Researcher: The target is tRNA pseudouridine synthase from Chloroflexota: MTGQDRYRATIEYDGTDFLGFQIQARGRTVQGEIEKTLQQVTQSSVRLDGAGRTDTGVHATGQVIAFNVKWKHSLTDLQRALNANLPDDIVISDLKL

The starting binder is a nanobody, numbered sequentially along its chain: QVQLVESGGGLVQPGGSLRLSCAASRSGRIVKDMGWYRQAPGKERESVASHSRVGHTEYADSVKGRFTISRDNAKNTVYLQMNSLKPEDTAVYYCTTFLLGDSLPSWGQGTQVTVSS

In silico complex, binder last:
Amino acid sequence: MTGQDRYRATIEYDGTDFLGFQIQARGRTVQGEIEKTLQQVTQSSVRLDGAGRTDTGVHATGQVIAFNVKWKHSLTDLQRALNANLPDDIVISDLKL
Amino acid sequence: QVQLVESGGGLVQPGGSLRLSCAASRSGRIVKDMGWYRQAPGKERESVASHSRVGHTEYADSVKGRFTISRDNAKNTVYLQMNSLKPEDTAVYYCTTFLLGDSLPSWGQGTQVTVSS
């Protein structure tokens, strides 16, 4: 993808209403919500890299994610925009290039 | 359209304190993230502090330990307590908010903070 940069962030989530982290054939997952939000905020399709699976209902703090996207504003603007558009049970922190 | 009403700026001596406040009103949309940016003359704007609706806070390294952001969700109001102020904190401070669905913040008109002896 021309013009994209690679970002890394930490996430925390309350797993109560998720089928786990990793996208499955159906159901609400943490990866799915983050990828949907990235598409909404950045206007491009984004796939998260890495991070292990978690089971249904598992909570996490400090899990690391990575993704590639074109973003022309500040890191702070991206992180704030993502957190503003994510459901309340997911928080992104420590967004870095 | 959201309206951001800022107050609390002014002139203060080095080492002094100020408390800024900002209320979000007239939004037909959910106010999610609130915070503060600042811009000094001749410099790019920079993020100072932010507070999510669920309690997550971030601070610029230059203000950590001196500034505290807090929020009253019922009033859609954010506060910035600024202690141990330094001349380099002199800037126009802008209240900012991210509404649900926005990729970019909405901005207040700004309030001047001047730290000088």

Modeller: Every structure and outcome here comes from computation rather than measurement.

Researcher: Give me a call on H56I in the binder: keep, cut, or indifferent?

Modeller: Cut; predicted binding worsens. H56, in CDR2, rests against the target's V91. Isoleucine might seem a natural partner for valine, but the mutant has no reliable docked position, so hydrophobicity alone appears insufficient here. The starting design remains the running best.

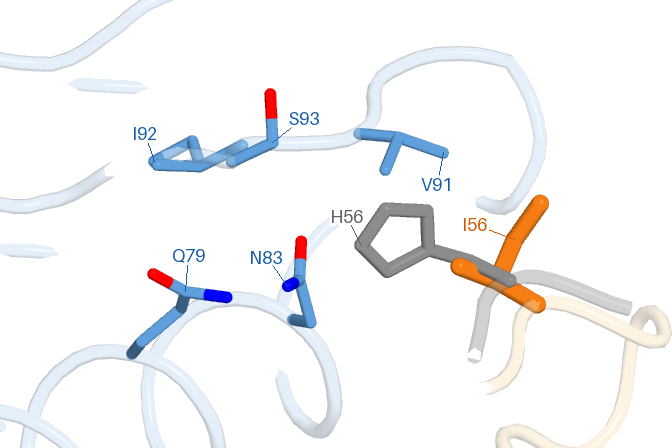
H56I near target Q79, V91 and S93, with the old side chain gray, the new one orange and target residues blue. Each close-up shows one of several predicted models, with close polar atoms joined by dashes; only those that persist from model to model count as bonds in the text.

Researcher: Evaluate the effect of V54I/T96D on affinity.

Modeller: Predicted affinity decreases, so both are dropped. V54 in CDR2 touches target D88, and T96 in CDR3 hydrogen-bonds to target R80. Aspartate could in principle pair with that arginine, but no convincing complex emerges, and the cost could come from either mutation.

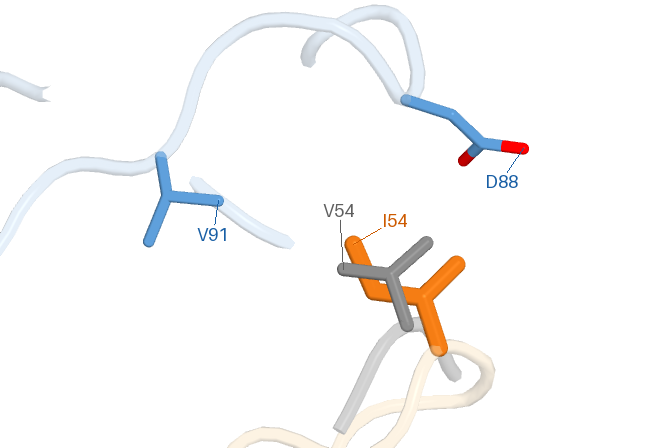
V54I beside target D88 and V91.

Researcher: Would G101Y be considered an affinity-maturing change?

Modeller: No, it sharply erodes predicted affinity. The backbone of G101 in CDR3 hydrogen-bonds to target N85, whereas the tyrosine mutant cannot be placed with confidence. The loop may need glycine's small size or conformational freedom to make that approach.

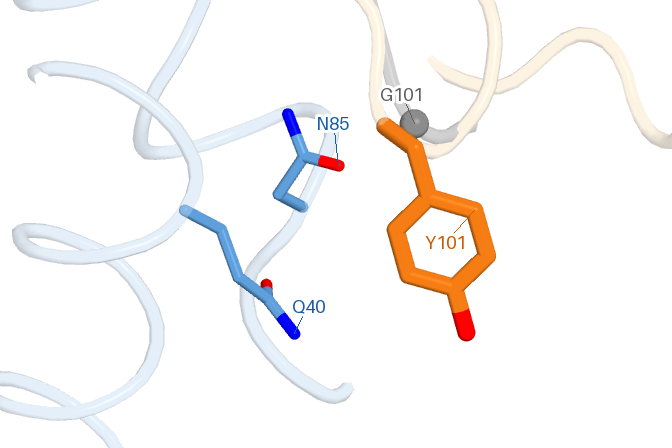
G101Y with target Q40 and N85.

Researcher: Explain how D33E/E58L/L104K changes binding.

Modeller: It severely erodes modelled binding. D33 in CDR1 forms a salt bridge with target R80, E58 in CDR2 hydrogen-bonds to target Q79, and L104 in CDR3 leans on target H73. Leucine at 58 removes a negative charge near the target's acidic D94, but cannot make the side-chain hydrogen bond. With no dependable structure for the mutant, the cause stays open.

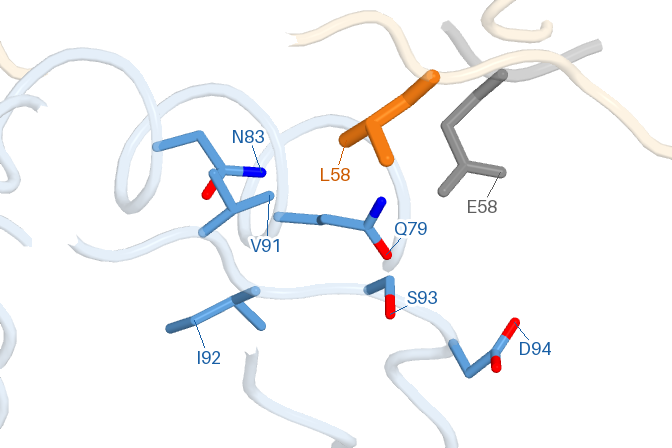
E58L near target Q79, S93 and D94.

Researcher: For binding, is F98W/L104F an upgrade or a downgrade?

Modeller: A predicted downgrade. F98 in CDR3 lies against a target helix at D77, R80, A81 and A84, while binder L104 meets target H73. Both replacements are bulkier, and the docking becomes uncertain, perhaps because one or both sites lack room.

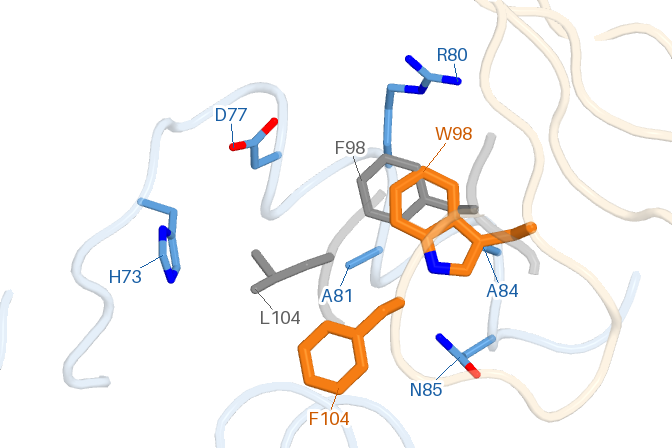
F98W/L104F with target H73, D77, R80, A81 and A84.

Researcher: Keep, cut, or indifferent on G35L/T96Q?

Modeller: Cut; computed binding is far worse. G35 in CDR1 only grazes target R80, to which binder T96 hydrogen-bonds. The mutant finds no credible fit. Larger side chains may crowd that arginine, though their separate effects are unknown.

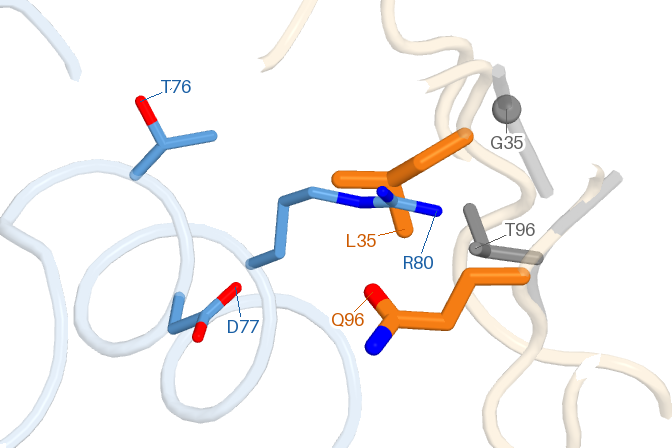
G35L/T96Q laid onto the earlier design's pose, near target T76, D77 and R80.

Researcher: What effect does S103R have on affinity?

Modeller: Predicted affinity increases, and this mutant becomes the running best. S103 in CDR3 touches target V41 and hydrogen-bonds to its backbone. Arginine lacks that bond in this model but lies along both V41 and Q43 of the target, while binder L104 gains contact with target W71. The longer side chain plausibly helps by extending the packed surface.

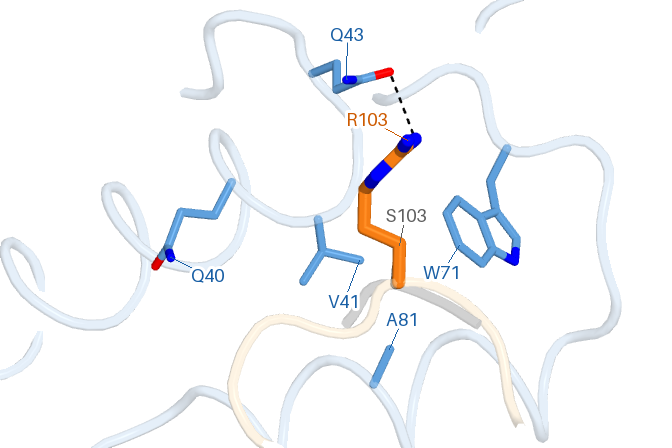
S103R beside target V41, Q43 and W71.

Researcher: Does adding D33P mature affinity?

Modeller: No, expected affinity falls steeply. Binder D33 both nestles against target R80 and pairs with its charge, and with proline there is no trustworthy complex. Losing the salt bridge is a likely reason, although proline could also distort the CDR1 backbone.

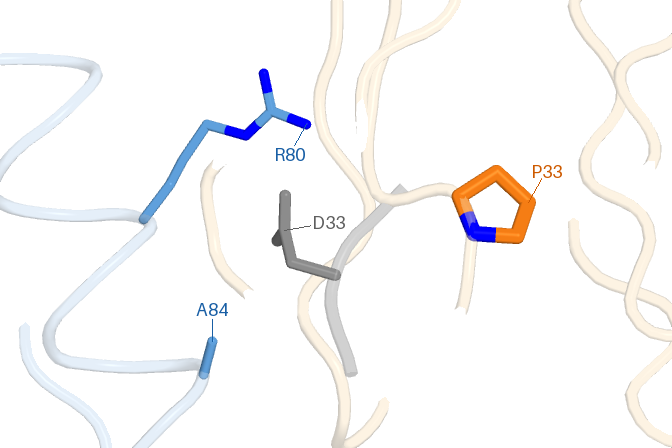
D33P superimposed on the earlier design's pose, with target R80 and A84.

Researcher: Briefly, how does H56I/D102P/L104D change binding?

Modeller: It greatly erodes predicted binding. Binder H56 contacts target V91, the backbone of D102 in CDR3 bonds to target N85, and binder L104 sits against target W71 and H73. The mutant's placement is unresolved. H56I is already unfavorable alone; proline may also strain the loop, and aspartate seems a poor substitute for leucine against aromatic rings.

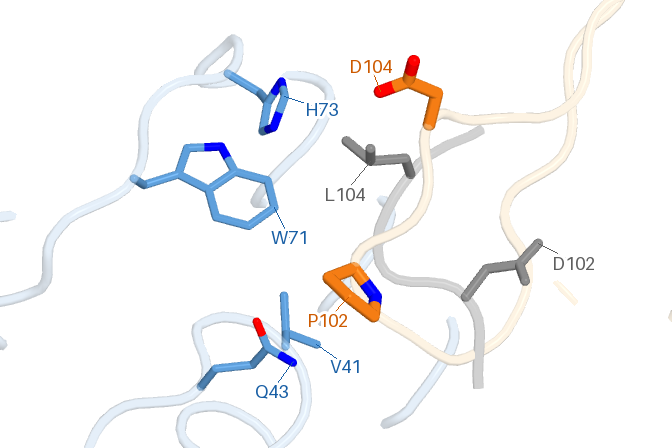
D102P/L104D overlaid on the earlier design's pose, near target V41, Q43, W71 and H73.

Researcher: Is F98V/R103L an upgrade or a downgrade?

Modeller: A large downgrade in the predictions. Binder F98 covers the target helix around R80, and binder R103 reaches target V41 and Q43. No reliable arrangement survives the pair. Both side chains get shorter, so lost packing is a reasonable guess, though the arginine's charge goes too.

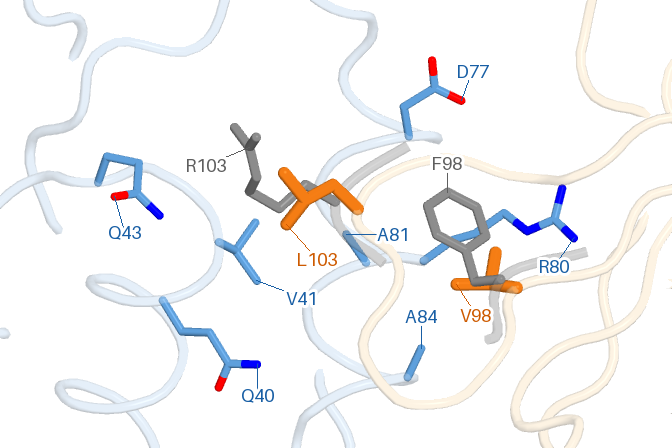
F98V/R103L with target V41, Q43, R80, A81 and A84.

Researcher: What is your call on K32R/H56Y?

Modeller: Keep; predicted binding improves, and both join S103R in the running best. In CDR1, R32 retains lysine's contact with target A84 and salt bridge with target D88, and adds hydrogen bonds to the target backbone at A84 and L86. Arginine's branched tip is well suited to serving several acceptors. Binder Y56 keeps the contact with target V91 and extends along that strand to S93. Either mutation, or both, could supply the gain.

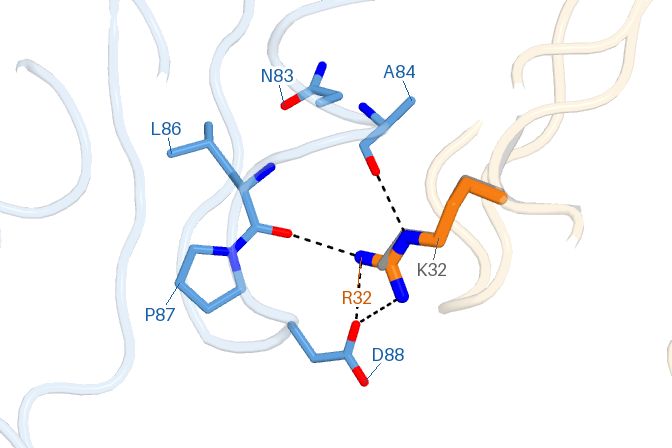
K32R beside target A84, L86 and D88.

Researcher: Evaluate S52T/R53K/E58N for affinity.

Modeller: There is no discernible effect on computed affinity, so the running best stands. All three lie in CDR2. T52 brushes target N83, where serine has no stable contact. K53 gives up the salt bridge that R53 makes with target D88 in the running best, and N58 reduces the hydrogen bond with target Q79 to a glancing touch. Those polar links may be worth little, or their loss may be offset.

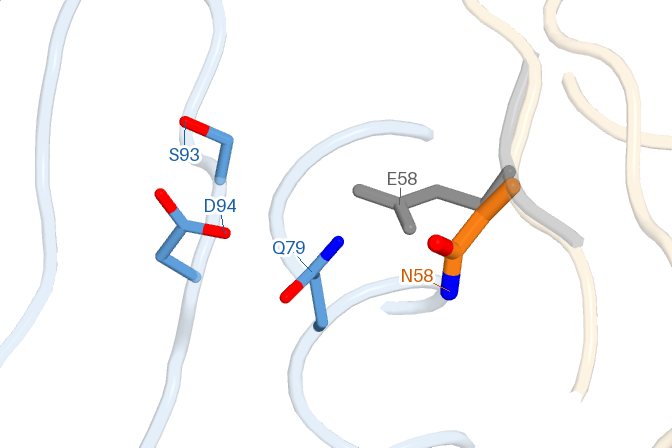
E58N near target Q79, S93 and D94.

Researcher: Would S50Y/R53Y/T96I count as affinity-maturing?

Modeller: No, it erodes modelled affinity. In CDR2, Y50 contacts target R80 as serine does, while Y53 trades its salt bridge for packing against target N83 and D88. Binder I96 loses threonine's faint touch on target R80. The whole binder shifts: its framework Y37 gains a hydrogen bond and its E58 a salt bridge, both to target R80, and its F98 picks up target D77. However, binder R32 loses its hold on target A84 and L86, which may outweigh those gains.

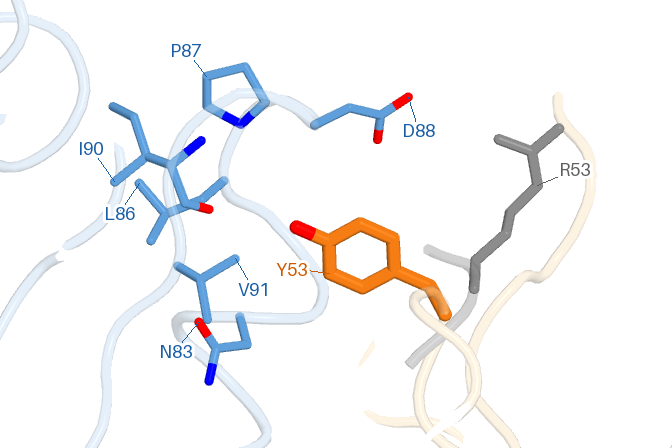
R53Y with target N83, L86 and D88.

Researcher: What does R53K alone do to binding?

Modeller: It leaves predicted binding about as is, and is not adopted. The binder's salt bridge from position 53 to target D88 disappears, with no lasting contact in its place. That bridge seems dispensable, perhaps because binder R32 already pairs with the same aspartate.

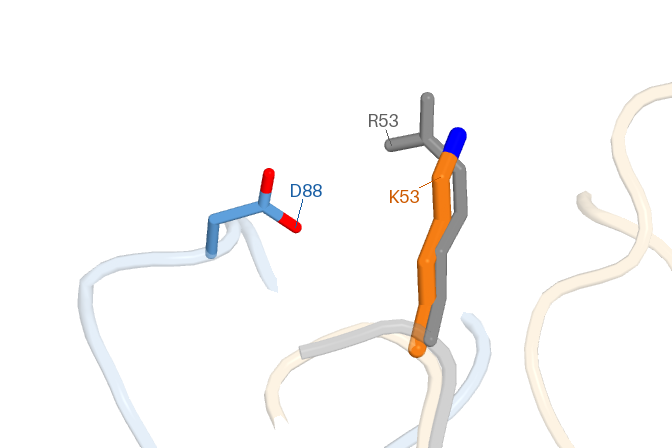
R53K and target D88.

Researcher: Upgrade or downgrade for S52T/R53K/L99Q?

Modeller: A predicted upgrade, and all three enter the running best. The contacts do not explain it. Binder T52 gains only a light touch on target N83, K53 again lacks the bridge to target D88, and position 99 in CDR3 has no persistent target contact as leucine or glutamine. L99Q is the new ingredient relative to the two flat mutants, but it is not isolated, and S52T could contribute when E58 is intact.

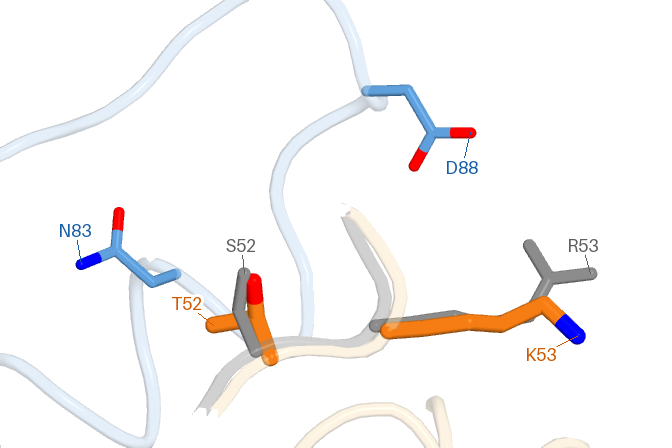
S52T/R53K near target N83 and D88.

Researcher: Give me a call on T52S/D102E.

Modeller: Cut; expected binding worsens. Restoring serine at binder position 52 removes the slight contact with target N83, while binder E102 preserves the backbone hydrogen bond to target N85. So small a difference hardly accounts for the result. Either mutation might alter its loop's preferred shape.

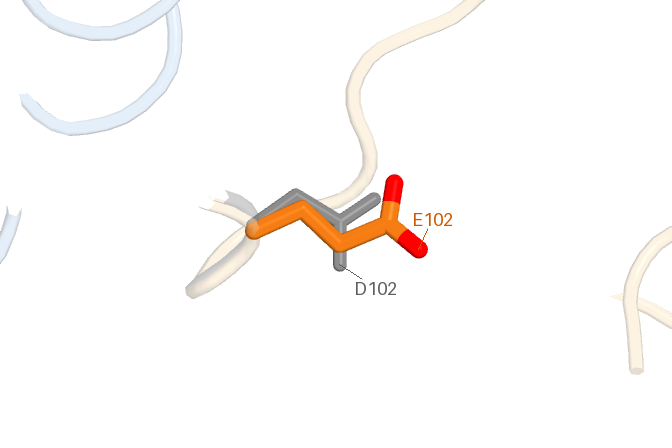
D102E, with no target residue close enough to be drawn.

Researcher: How does F98R/R103M affect affinity?

Modeller: Predicted affinity decreases greatly. In the running best, F98 rests on target R80, A81 and A84, while R103 lies along target V41 and Q43 and also hydrogen-bonds to the V41 backbone. The mutant yields no well-defined complex. Arginine at 98 would bring positive charge near target R80, and methionine cannot donate a side-chain hydrogen bond, so both are suspects.

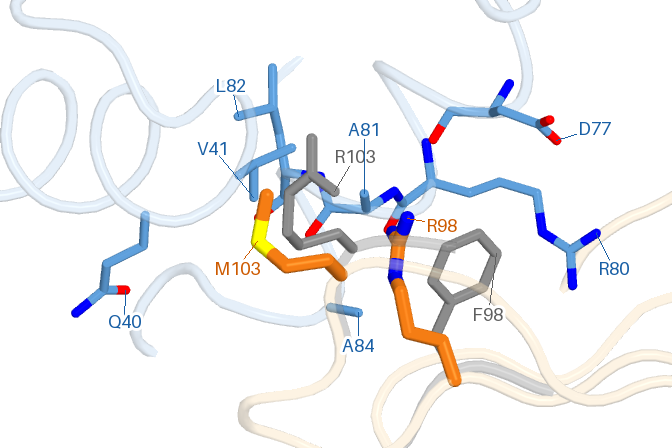
F98R/R103M laid onto the earlier design's pose, with target V41, R80, A81 and A84.

Researcher: Is S50I/R103Y an affinity-maturing change?

Modeller: No, computed affinity drops heavily, and the running best stays. Binder I50 still meets target R80, but Y103 keeps only the packing with target V41, losing the backbone bond and target Q43. Although binder Y37 gains a hydrogen bond to target R80, binder D33 loses its packing there, and binder L104 parts from target W71. Disturbance at either site could be responsible.

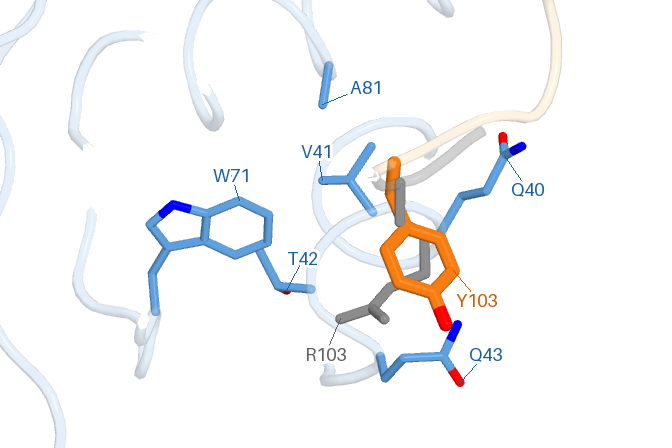
R103Y beside target V41, Q43 and W71.

Researcher: Which design is best overall?

Modeller: The one carrying K32R/S52T/R53K/H56Y/L99Q/S103R. Its predicted binding is far better than the starting design's, with moderate confidence in the modelled interface. Its sequence is: QVQLVESGGGLVQPGGSLRLSCAASRSGRIVRDMGWYRQAPGKERESVASHTKVGYTEYADSVKGRFTISRDNAKNTVYLQMNSLKPEDTAVYYCTTFQLGDRLPSWGQGTQVTVSS

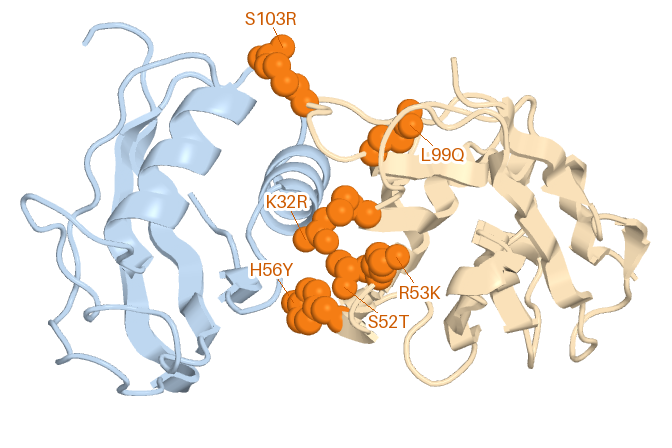
The whole final complex, with the target pale blue, the binder pale orange and side chains that differ from the start as orange spheres.

Researcher: What does this target want from a binder?

Modeller: The predictions favor surrounding the target helix that carries R80 with an aspartate at binder position 33 for the salt bridge, phenylalanine at 98 for packing, and small residues at 35, 50 and 96. Framework Y37 and S47 meet target D77 and T76. In CDR3, they favor glycine at 101, backbone bonds from 101 and 102 to target N85, arginine at 103 reaching target V41 and Q43, and leucine at 104 against target W71 and H73. Arginine at 32, by target A84, L86 and D88, and tyrosine at 56, over target V91 and S93, are favored as a pair. Binder T52, K53 and Q99 are favored as a set, for unclear reasons, and a salt bridge from 53 looks optional.

The clearest things to avoid are proline at 33, isoleucine at 56 and tyrosine at 101, each unfavorable alone. Replacing binder T96, F98, D102, R103 or L104 also looks risky, though that evidence comes only from combined mutations.